An arginine just short of the end of the target's chain offers a binder both a positive charge and a long side chain to lie against. The target is a nuclear transport factor 2 family protein from Mumia, possibly one domain of it, and the binder is a nanobody.

Target: MTQSTATSYDTLLSDYLAFWNETDADLRATIAERTFAPGVTYVDPQAEVSGREALSELVGAVHQQLPGARFSPGDLVDGHHDVLRFTWNLGPEGAPDTIVGADVALLTPEGRMSHIVGFIDRAPRA

Starting nanobody: QVQLQESGGGLVQAGGSLRLSCAASGSDSGDYYMGWYRQAPGKQREFVAISREDGNTEAGSVKGRFTISRDNAKNTVYLQMNSLEPEDTAVYYCNVVDSFFFYWGQGTQVTVSA

In silico complex, binder last:
Amino acid sequence: MTQSTATSYDTLLSDYLAFWNETDADLRATIAERTFAPGVTYVDPQAEVSGREALSELVGAVHQQLPGARFSPGDLVDGHHDVLRFTWNLGPEGAPDTIVGADVALLTPEGRMSHIVGFIDRAPRA
Amino acid sequence: QVQLQESGGGLVQAGGSLRLSCAASGSDSGDYYMGWYRQAPGKQREFVAISREDGNTEAGSVKGRFTISRDNAKNTVYLQMNSLEPEDTAVYYCNVVDSFFFYWGQGTQVTVSA
Repeated sequence: MTQSTATSYDTLLSDYLAFWNETDADLRATIAERTFAPGVTYVDPQAEVSGREALSELVGAVHQQLPGARFSPGDLVDGHHDVLRFTWNLGPEGAPDTIVGADVALLTPEGRMSHIVGFIDRAPRA
Repeated sequence: QVQLQESGGGLVQAGGSLRLSCAASGSDSGDYYMGWYRQAPGKQREFVAISREDGNTEAGSVKGRFTISRDNAKNTVYLQMNSLEPEDTAVYYCNVVDSFFFYWGQGTQVTVSA
């Protein structure tokens, strides 16, 4: 088994963002297997889903709604025990931080994300 | 919900200019990001320009030729397209990002003839 260090948190964030950035559903499913527990739960202000497949479908919907947008790391990555928190950006090439958010993820003993809670830190007001 | 109305497309000769407009209505939000995307036949929709409170950005492929601007009092974004080339031929879509919701117009056709 491979993860339990600060370097492991950076790697896991990289895999998480790779999952969110992958527009090919088959490739995204492969990333999901190494990143998430099978029963992963994900909650943010706009969605609440369970399972790798439902989460993958949510990612696809985001790319349909903002074509060409990419997720990128924010300035914060922090973790302890089996908890990881981090910030991220989402936006098109010319405006990568159109939306800025923060997630907290709980990890399994194997280092996969089992529960993810997200917040939107900056976006146009509703 | 937000309703978007695009206008200003049409047929133009290479080297010519067009100005696209997109008016947003039905929103109760004071702030949102407005922008333009385009989709050429057989290609994926691509980013063209976005107007934000802290500045405007045009895609590298159109920078220097296209300029986005905004009239906040009218809730309207504009795309001034100069030095048009046949490769700019596409349906141009207005986009509004309001919170986490993405709204799209129906699109306006721009055709640039050689």

Numbering runs sequentially along each chain, and all mutations are in the nanobody. Every structure and change in binding here is computed, with none confirmed by measurement.

At the start, nanobody D31 pairs with that arginine, target R125, and nanobody R52 pairs with target D97. In the CDR3 loop, F100 rests against target Q46, I99 and I120. Each round builds on the best design so far and is compared with it.

## Round 1

Q: Would F100R bind more weakly or more strongly than the starting design?

A: More weakly, the prediction says, so it is dropped. The variant cannot be placed reliably. Phenylalanine lies against the target's isoleucines, which plausibly make poor company for a charge.

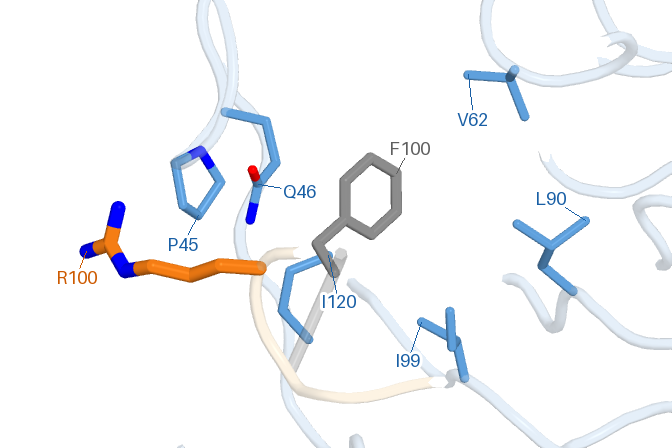
F100R near target Q46, I99 and I120, with the old side chain gray, the new one orange and target residues blue. In every panel, a dashed line is a polar contact in that particular model; the text follows the consensus of the predictions, so the two can differ.

## Round 2

Q: Is S99Y+F100L predicted to be worse at binding?

A: No, it is better, and both mutations are kept. In CDR3, S99 only grazes the target's tail, whereas Y99 leans on target A123 and forms a backbone hydrogen bond with P124. L100 preserves the phenylalanine's contacts. Either change could be responsible.

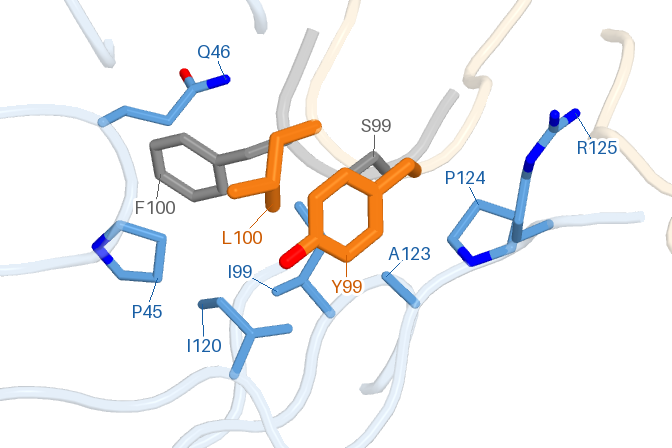
S99Y+F100L beside target Q46, I99, I120, A123 and P124.

## Round 3

Q: Would you expect L100Y to make a stronger or weaker binder?

A: Weaker, so leucine stays. Tyrosine touches target P45 and Q46 but gives up I99 and I120, suggesting that contact with these nonpolar side chains matters.

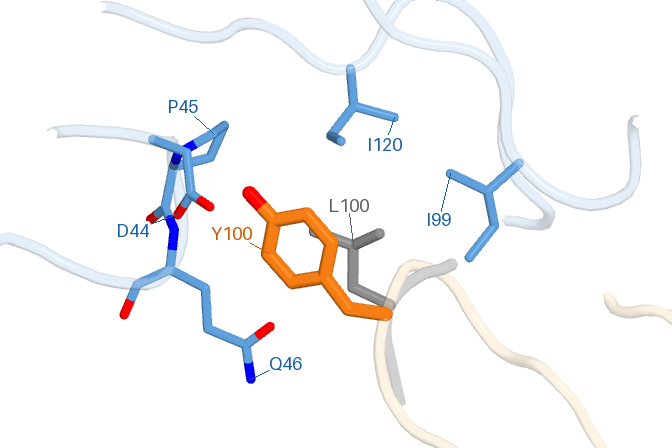
L100Y among target P45, Q46, I99 and I120.

## Round 4

Q: If only predicted improvements are worth making, does Y99F+F101Y qualify?

A: It doesn't; computed binding goes down. The pair removes the hydroxyl from nanobody Y99 and adds one to F101, which skims target Q46. No dependable structure emerges, leaving the cause open.

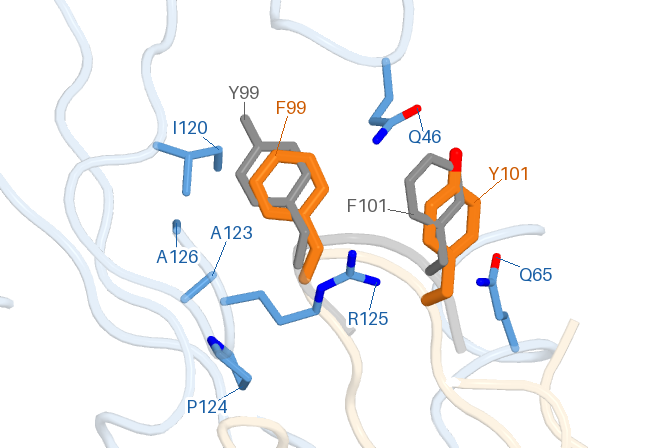
Y99F+F101Y near target Q46, A123 and P124.

## Round 5

Q: Would L100W+F102I bind more weakly or more strongly?

A: Probably neither; the predictions are roughly equal, and the pair is not kept. W100 trades target I99 for P45, retains I120 and adds a backbone hydrogen bond to Q46. I102 keeps target L66 but loses Q65 and I99. Gains and losses may cancel.

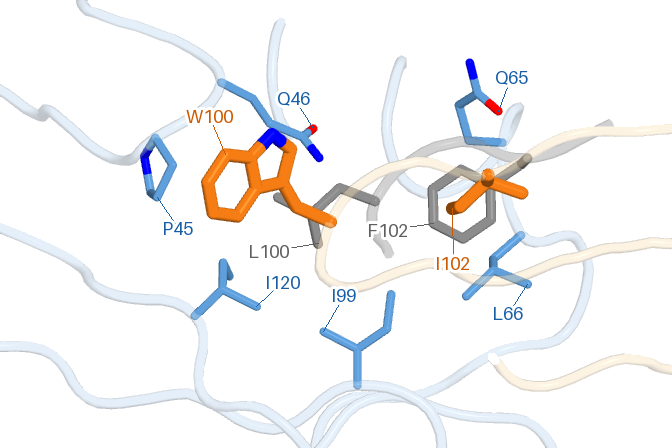
L100W+F102I with target P45, Q46, Q65, L66 and I120.

## Round 6

Q: Is Y99H+L100S computed to be worse at binding?

A: Yes, far worse, and it is discarded. There is no trustworthy pose, but smaller, more polar side chains would likely cover less of target A123, I99 and I120.

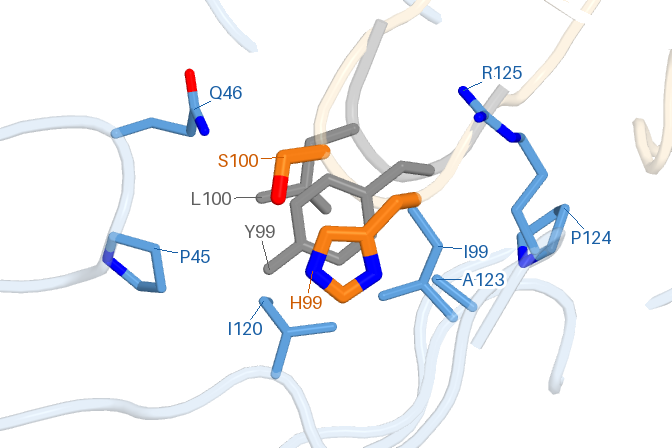
Y99H+L100S near target I99, I120 and A123.

## Round 7

Q: With S29L+I50R, is the modelled binder stronger or weaker?

A: Weaker, so neither stays. In CDR1, L29 brushes target R125, where serine has no lasting contact. In CDR2, R50 keeps isoleucine's contact with target A95 and hydrogen-bonds to the G94 backbone. Other contacts come and go, without clearly explaining the decline.

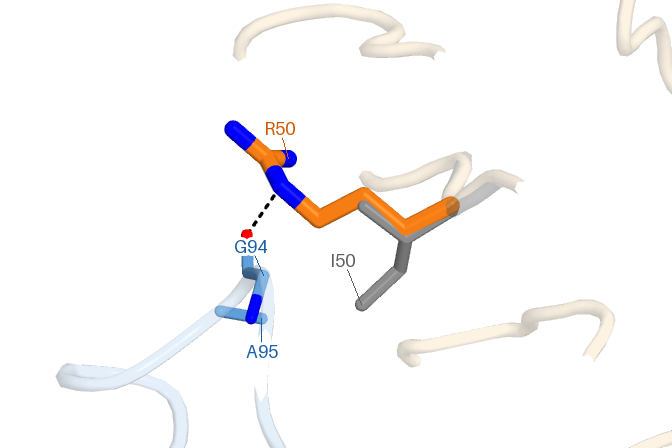
I50R beside target G94 and A95, with the old binder overlaid on the new pose.

## Round 8

Q: Does Y33W+L100I qualify as a predicted improvement?

A: It doesn't; computed binding falls. In CDR1, W33 meets target T98 and P124 just as tyrosine does. I100 loses target I99, perhaps because isoleucine branches closer to the backbone than leucine, though either mutation could be at fault.

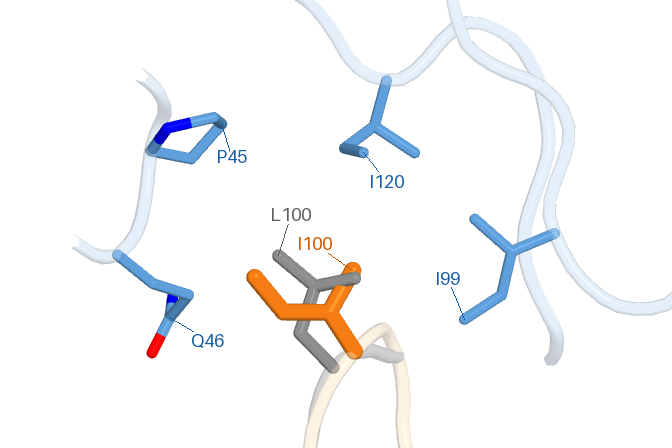
L100I beside target Q46, I99 and I120.

## Round 9

Q: Would Y33N+T57V weaken or strengthen binding?

A: Probably neither; it is predicted to be about level and is set aside. N33 keeps target P124 but loses T98, and V57 in CDR2 gives up threonine's contact with target G94. New contacts from framework Y37 to target P92 and E93 may compensate.

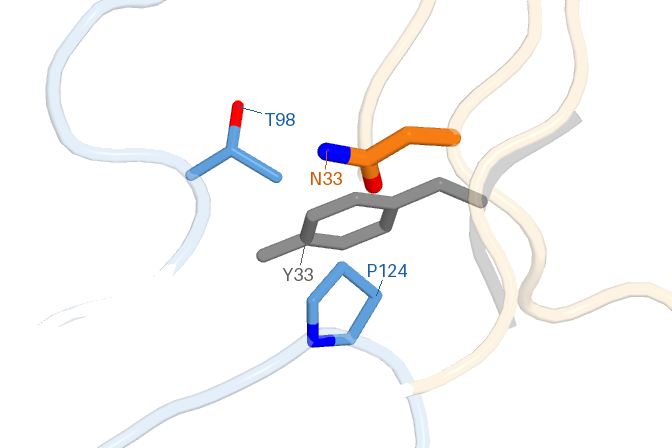
Y33N next to target T98 and P124.

## Round 10

Q: Is T57E+V97S expected to be worse at binding?

A: No, it is equivalent, and nothing is carried forward. E57 loses target G94, and in CDR3, S97 only skims target P124, which valine presses against. The nanobody shifts, and fresh contacts, including one with target Q65, may offset the losses.

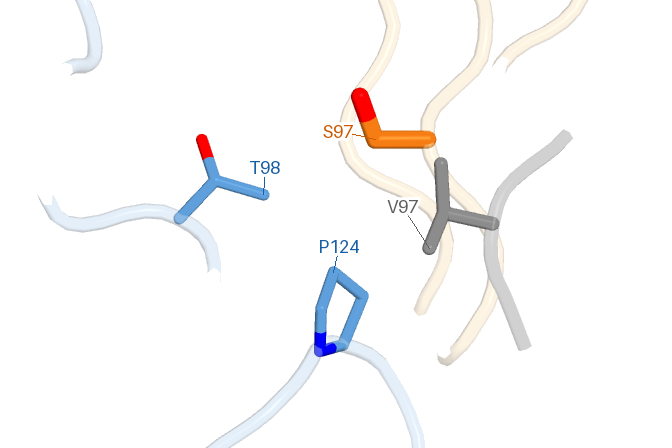
V97S near target T98 and P124.

## Round 11

Q: Would you expect T57G+E58M to give a stronger or weaker binder?

A: Stronger, and both are kept. G57 loosens the contact with target G94, which M58 brushes and glutamate does not. Elsewhere, nanobody D54 gains a salt bridge with target R122. Glycine's flexibility may let CDR2 settle differently, but neither mutation is tested alone.

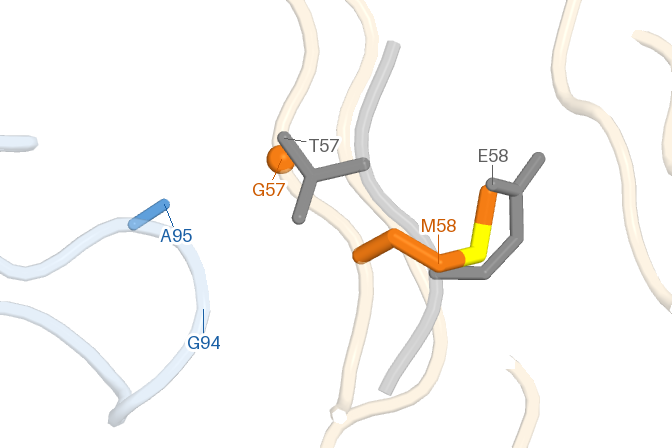
T57G+E58M alongside target G94 and A95.

## Round 12

Q: Does D31G+Y32L+F101N earn a place on predicted binding?

A: It does; binding is modelled to rise, and all are kept. Positions 31 and 101 touch the target only lightly before and after. Where Y32 grazes target P124, L32 lies against R125, and nanobody D28 and G30 gain backbone hydrogen bonds to that arginine. CDR1 seems to fit around it more closely.

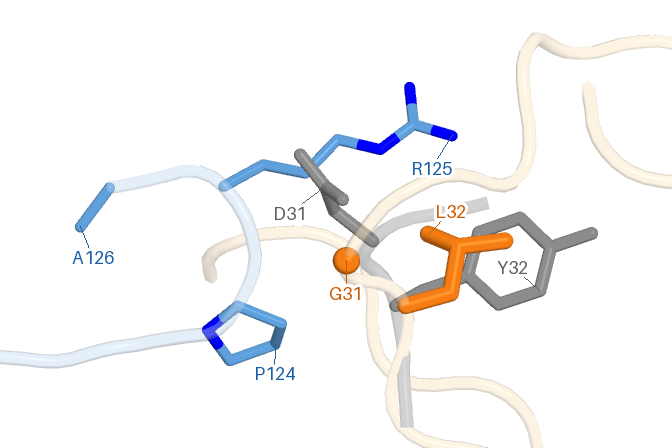
D31G+Y32L by target P124, R125 and A126.

## Round 13

Q: Would L100Y+F102I bind more weakly or more strongly?

A: Far more weakly, by prediction, so it is dropped. Y100 exchanges target Q46, I99 and I120 for P45, and I102 loses target Q65. CDR1 also loses its new hold on target R125, so the disturbance appears to spread.

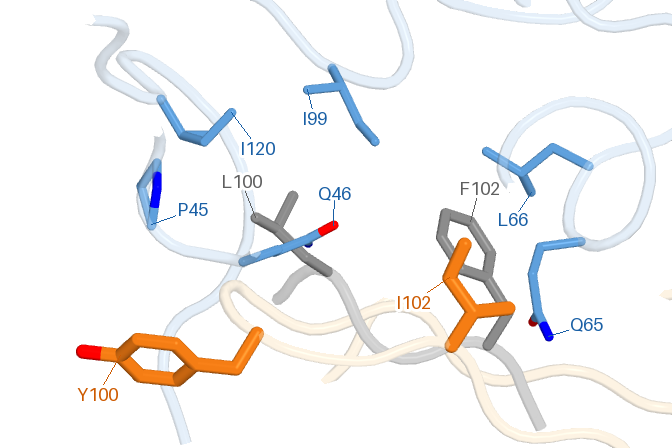
L100Y+F102I with target P45, Q46, Q65, L66, I99 and I120.

## Round 14

Q: Is G30D+N101D predicted to be worse at binding?

A: No, it is equivalent, and it is not adopted. D30 repeats glycine's backbone hydrogen bond to target R125, and D101, like asparagine, only grazes target Q46. Neither new charge finds a salt bridge.

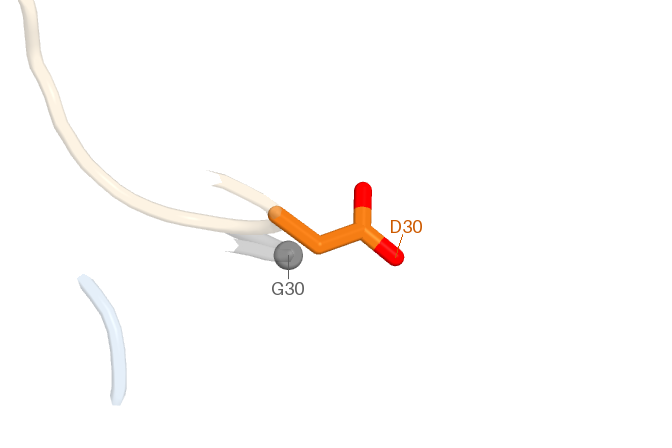
G30D, with no target residue close enough to be drawn.

## Round 15

Q: With S29T+L100Y, is the computed binder stronger or weaker?

A: Much weaker, and the pair is discarded. T29 loses serine's faint contact with target R125, and nanobody G30 loses its hydrogen bond there. Y100 again abandons target I99 and I120, making it the likelier cause in light of round 3.

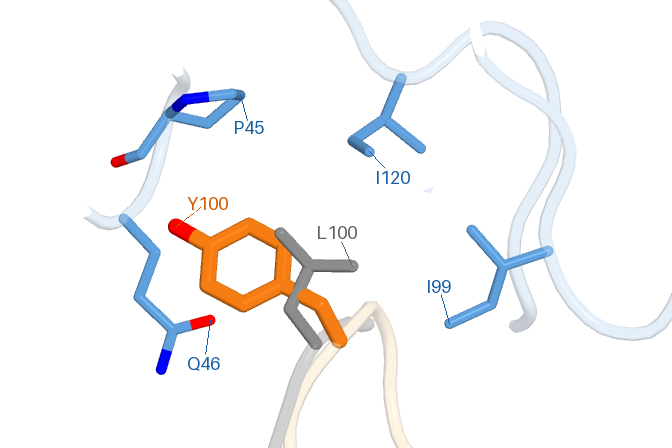
L100Y against target P45, Q46, I99 and I120.

## Round 16

Q: Does G30S+V97I qualify as a predicted improvement?

A: It qualifies; computed binding goes up, and both are kept. S30 only brushes target R125 in this model, losing glycine's hydrogen bond. I97 meets target P124 as valine does. Its extra carbon may fill the space better, but the contacts don't explain the gain.

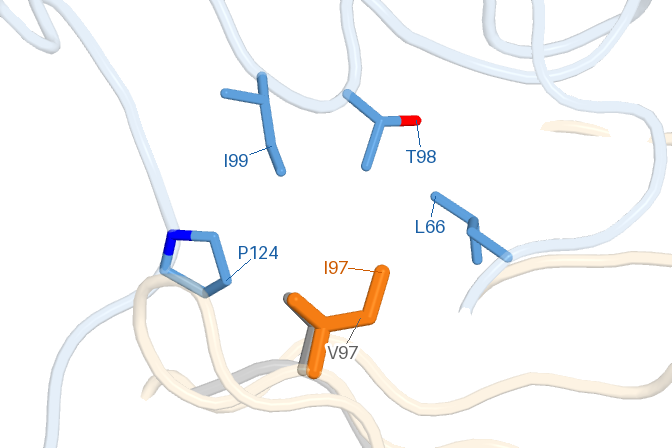
V97I among target L66, T98, I99 and P124.

## Round 17

Q: Would Y33L+R52W weaken or strengthen binding?

A: It is predicted to weaken it greatly, so neither stays. L33 retains target T98 and P124. W52 rests on target A95 but forfeits arginine's salt bridge and hydrogen bond with target D97. That loss is the likely cost, although the mutations are not separated.

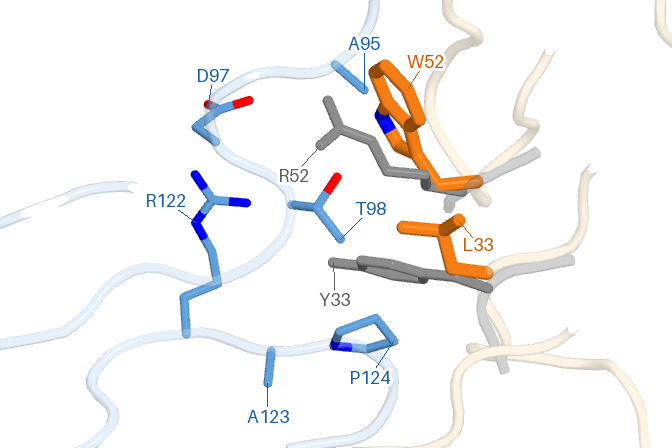
Y33L+R52W near target A95, D97, T98 and P124.

## Round 18

Q: Is Y33A expected to be worse at binding?

A: No, it is better, and it is kept. Alanine retains target P124 and releases T98, which nanobody R52 now hydrogen-bonds to. Nanobody G31 also gains a backbone hydrogen bond with target R125. Removing the ring apparently gives neighboring residues room to approach.

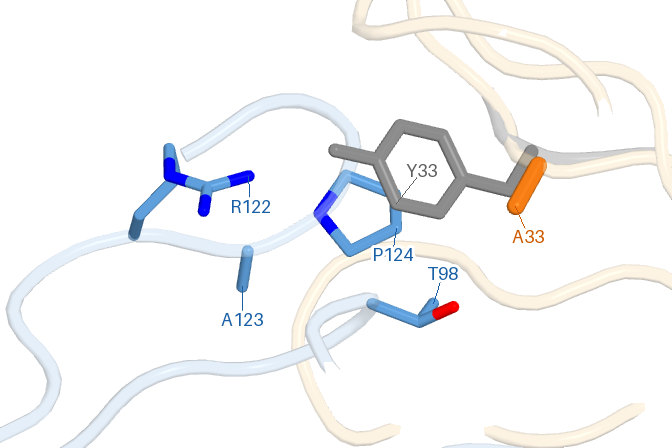
Y33A beside target T98, R122 and P124.

## What this target wants

The best design overall carries the mutations of rounds 2, 11, 12, 16 and 18. Its interface is modelled with confidence, and it is predicted to bind far better than the start.

Final nanobody: QVQLQESGGGLVQAGGSLRLSCAASGSDSSGLAMGWYRQAPGKQREFVAISREDGNGMAGSVKGRFTISRDNAKNTVYLQMNSLEPEDTAVYYCNVIDYLNFYWGQGTQVTVSA

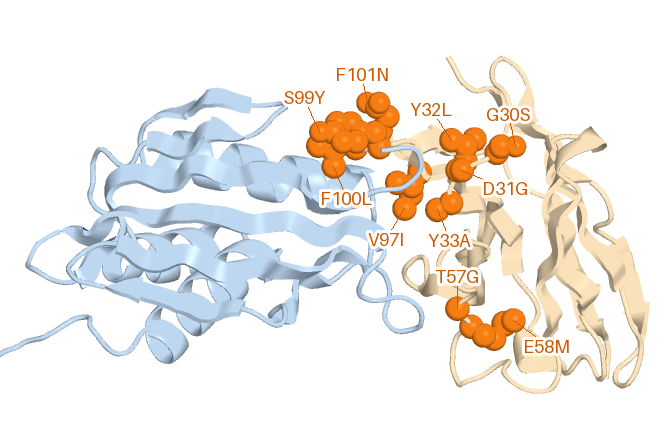
The whole final complex, with the target pale blue, the nanobody pale orange and side chains that differ from the start as orange spheres.

The predictions favor leucine at nanobody position 100, against target Q46, I99 and I120. Nearby, nanobody F102 and W104 cover target Q65 and L66, nanobody I97 meets target L66 and P124, and Y99 lies along the target's tail.

They also favor surrounding target R125 with CDR1 hydrogen bonds, largely from the backbone, plus nanobody L32 and a salt bridge from nanobody D98. Small residues suit this loop, with glycine at 31 and alanine at 33, though only the alanine is tested alone. In CDR2, the favored charges complement the target's: R52 faces target D97, and D54 faces target R122.

The models argue most directly against tyrosine or arginine at nanobody position 100. Less certainly, since these changes come in pairs, they discourage serine or isoleucine there, replacing Y99, and giving up the charge of R52.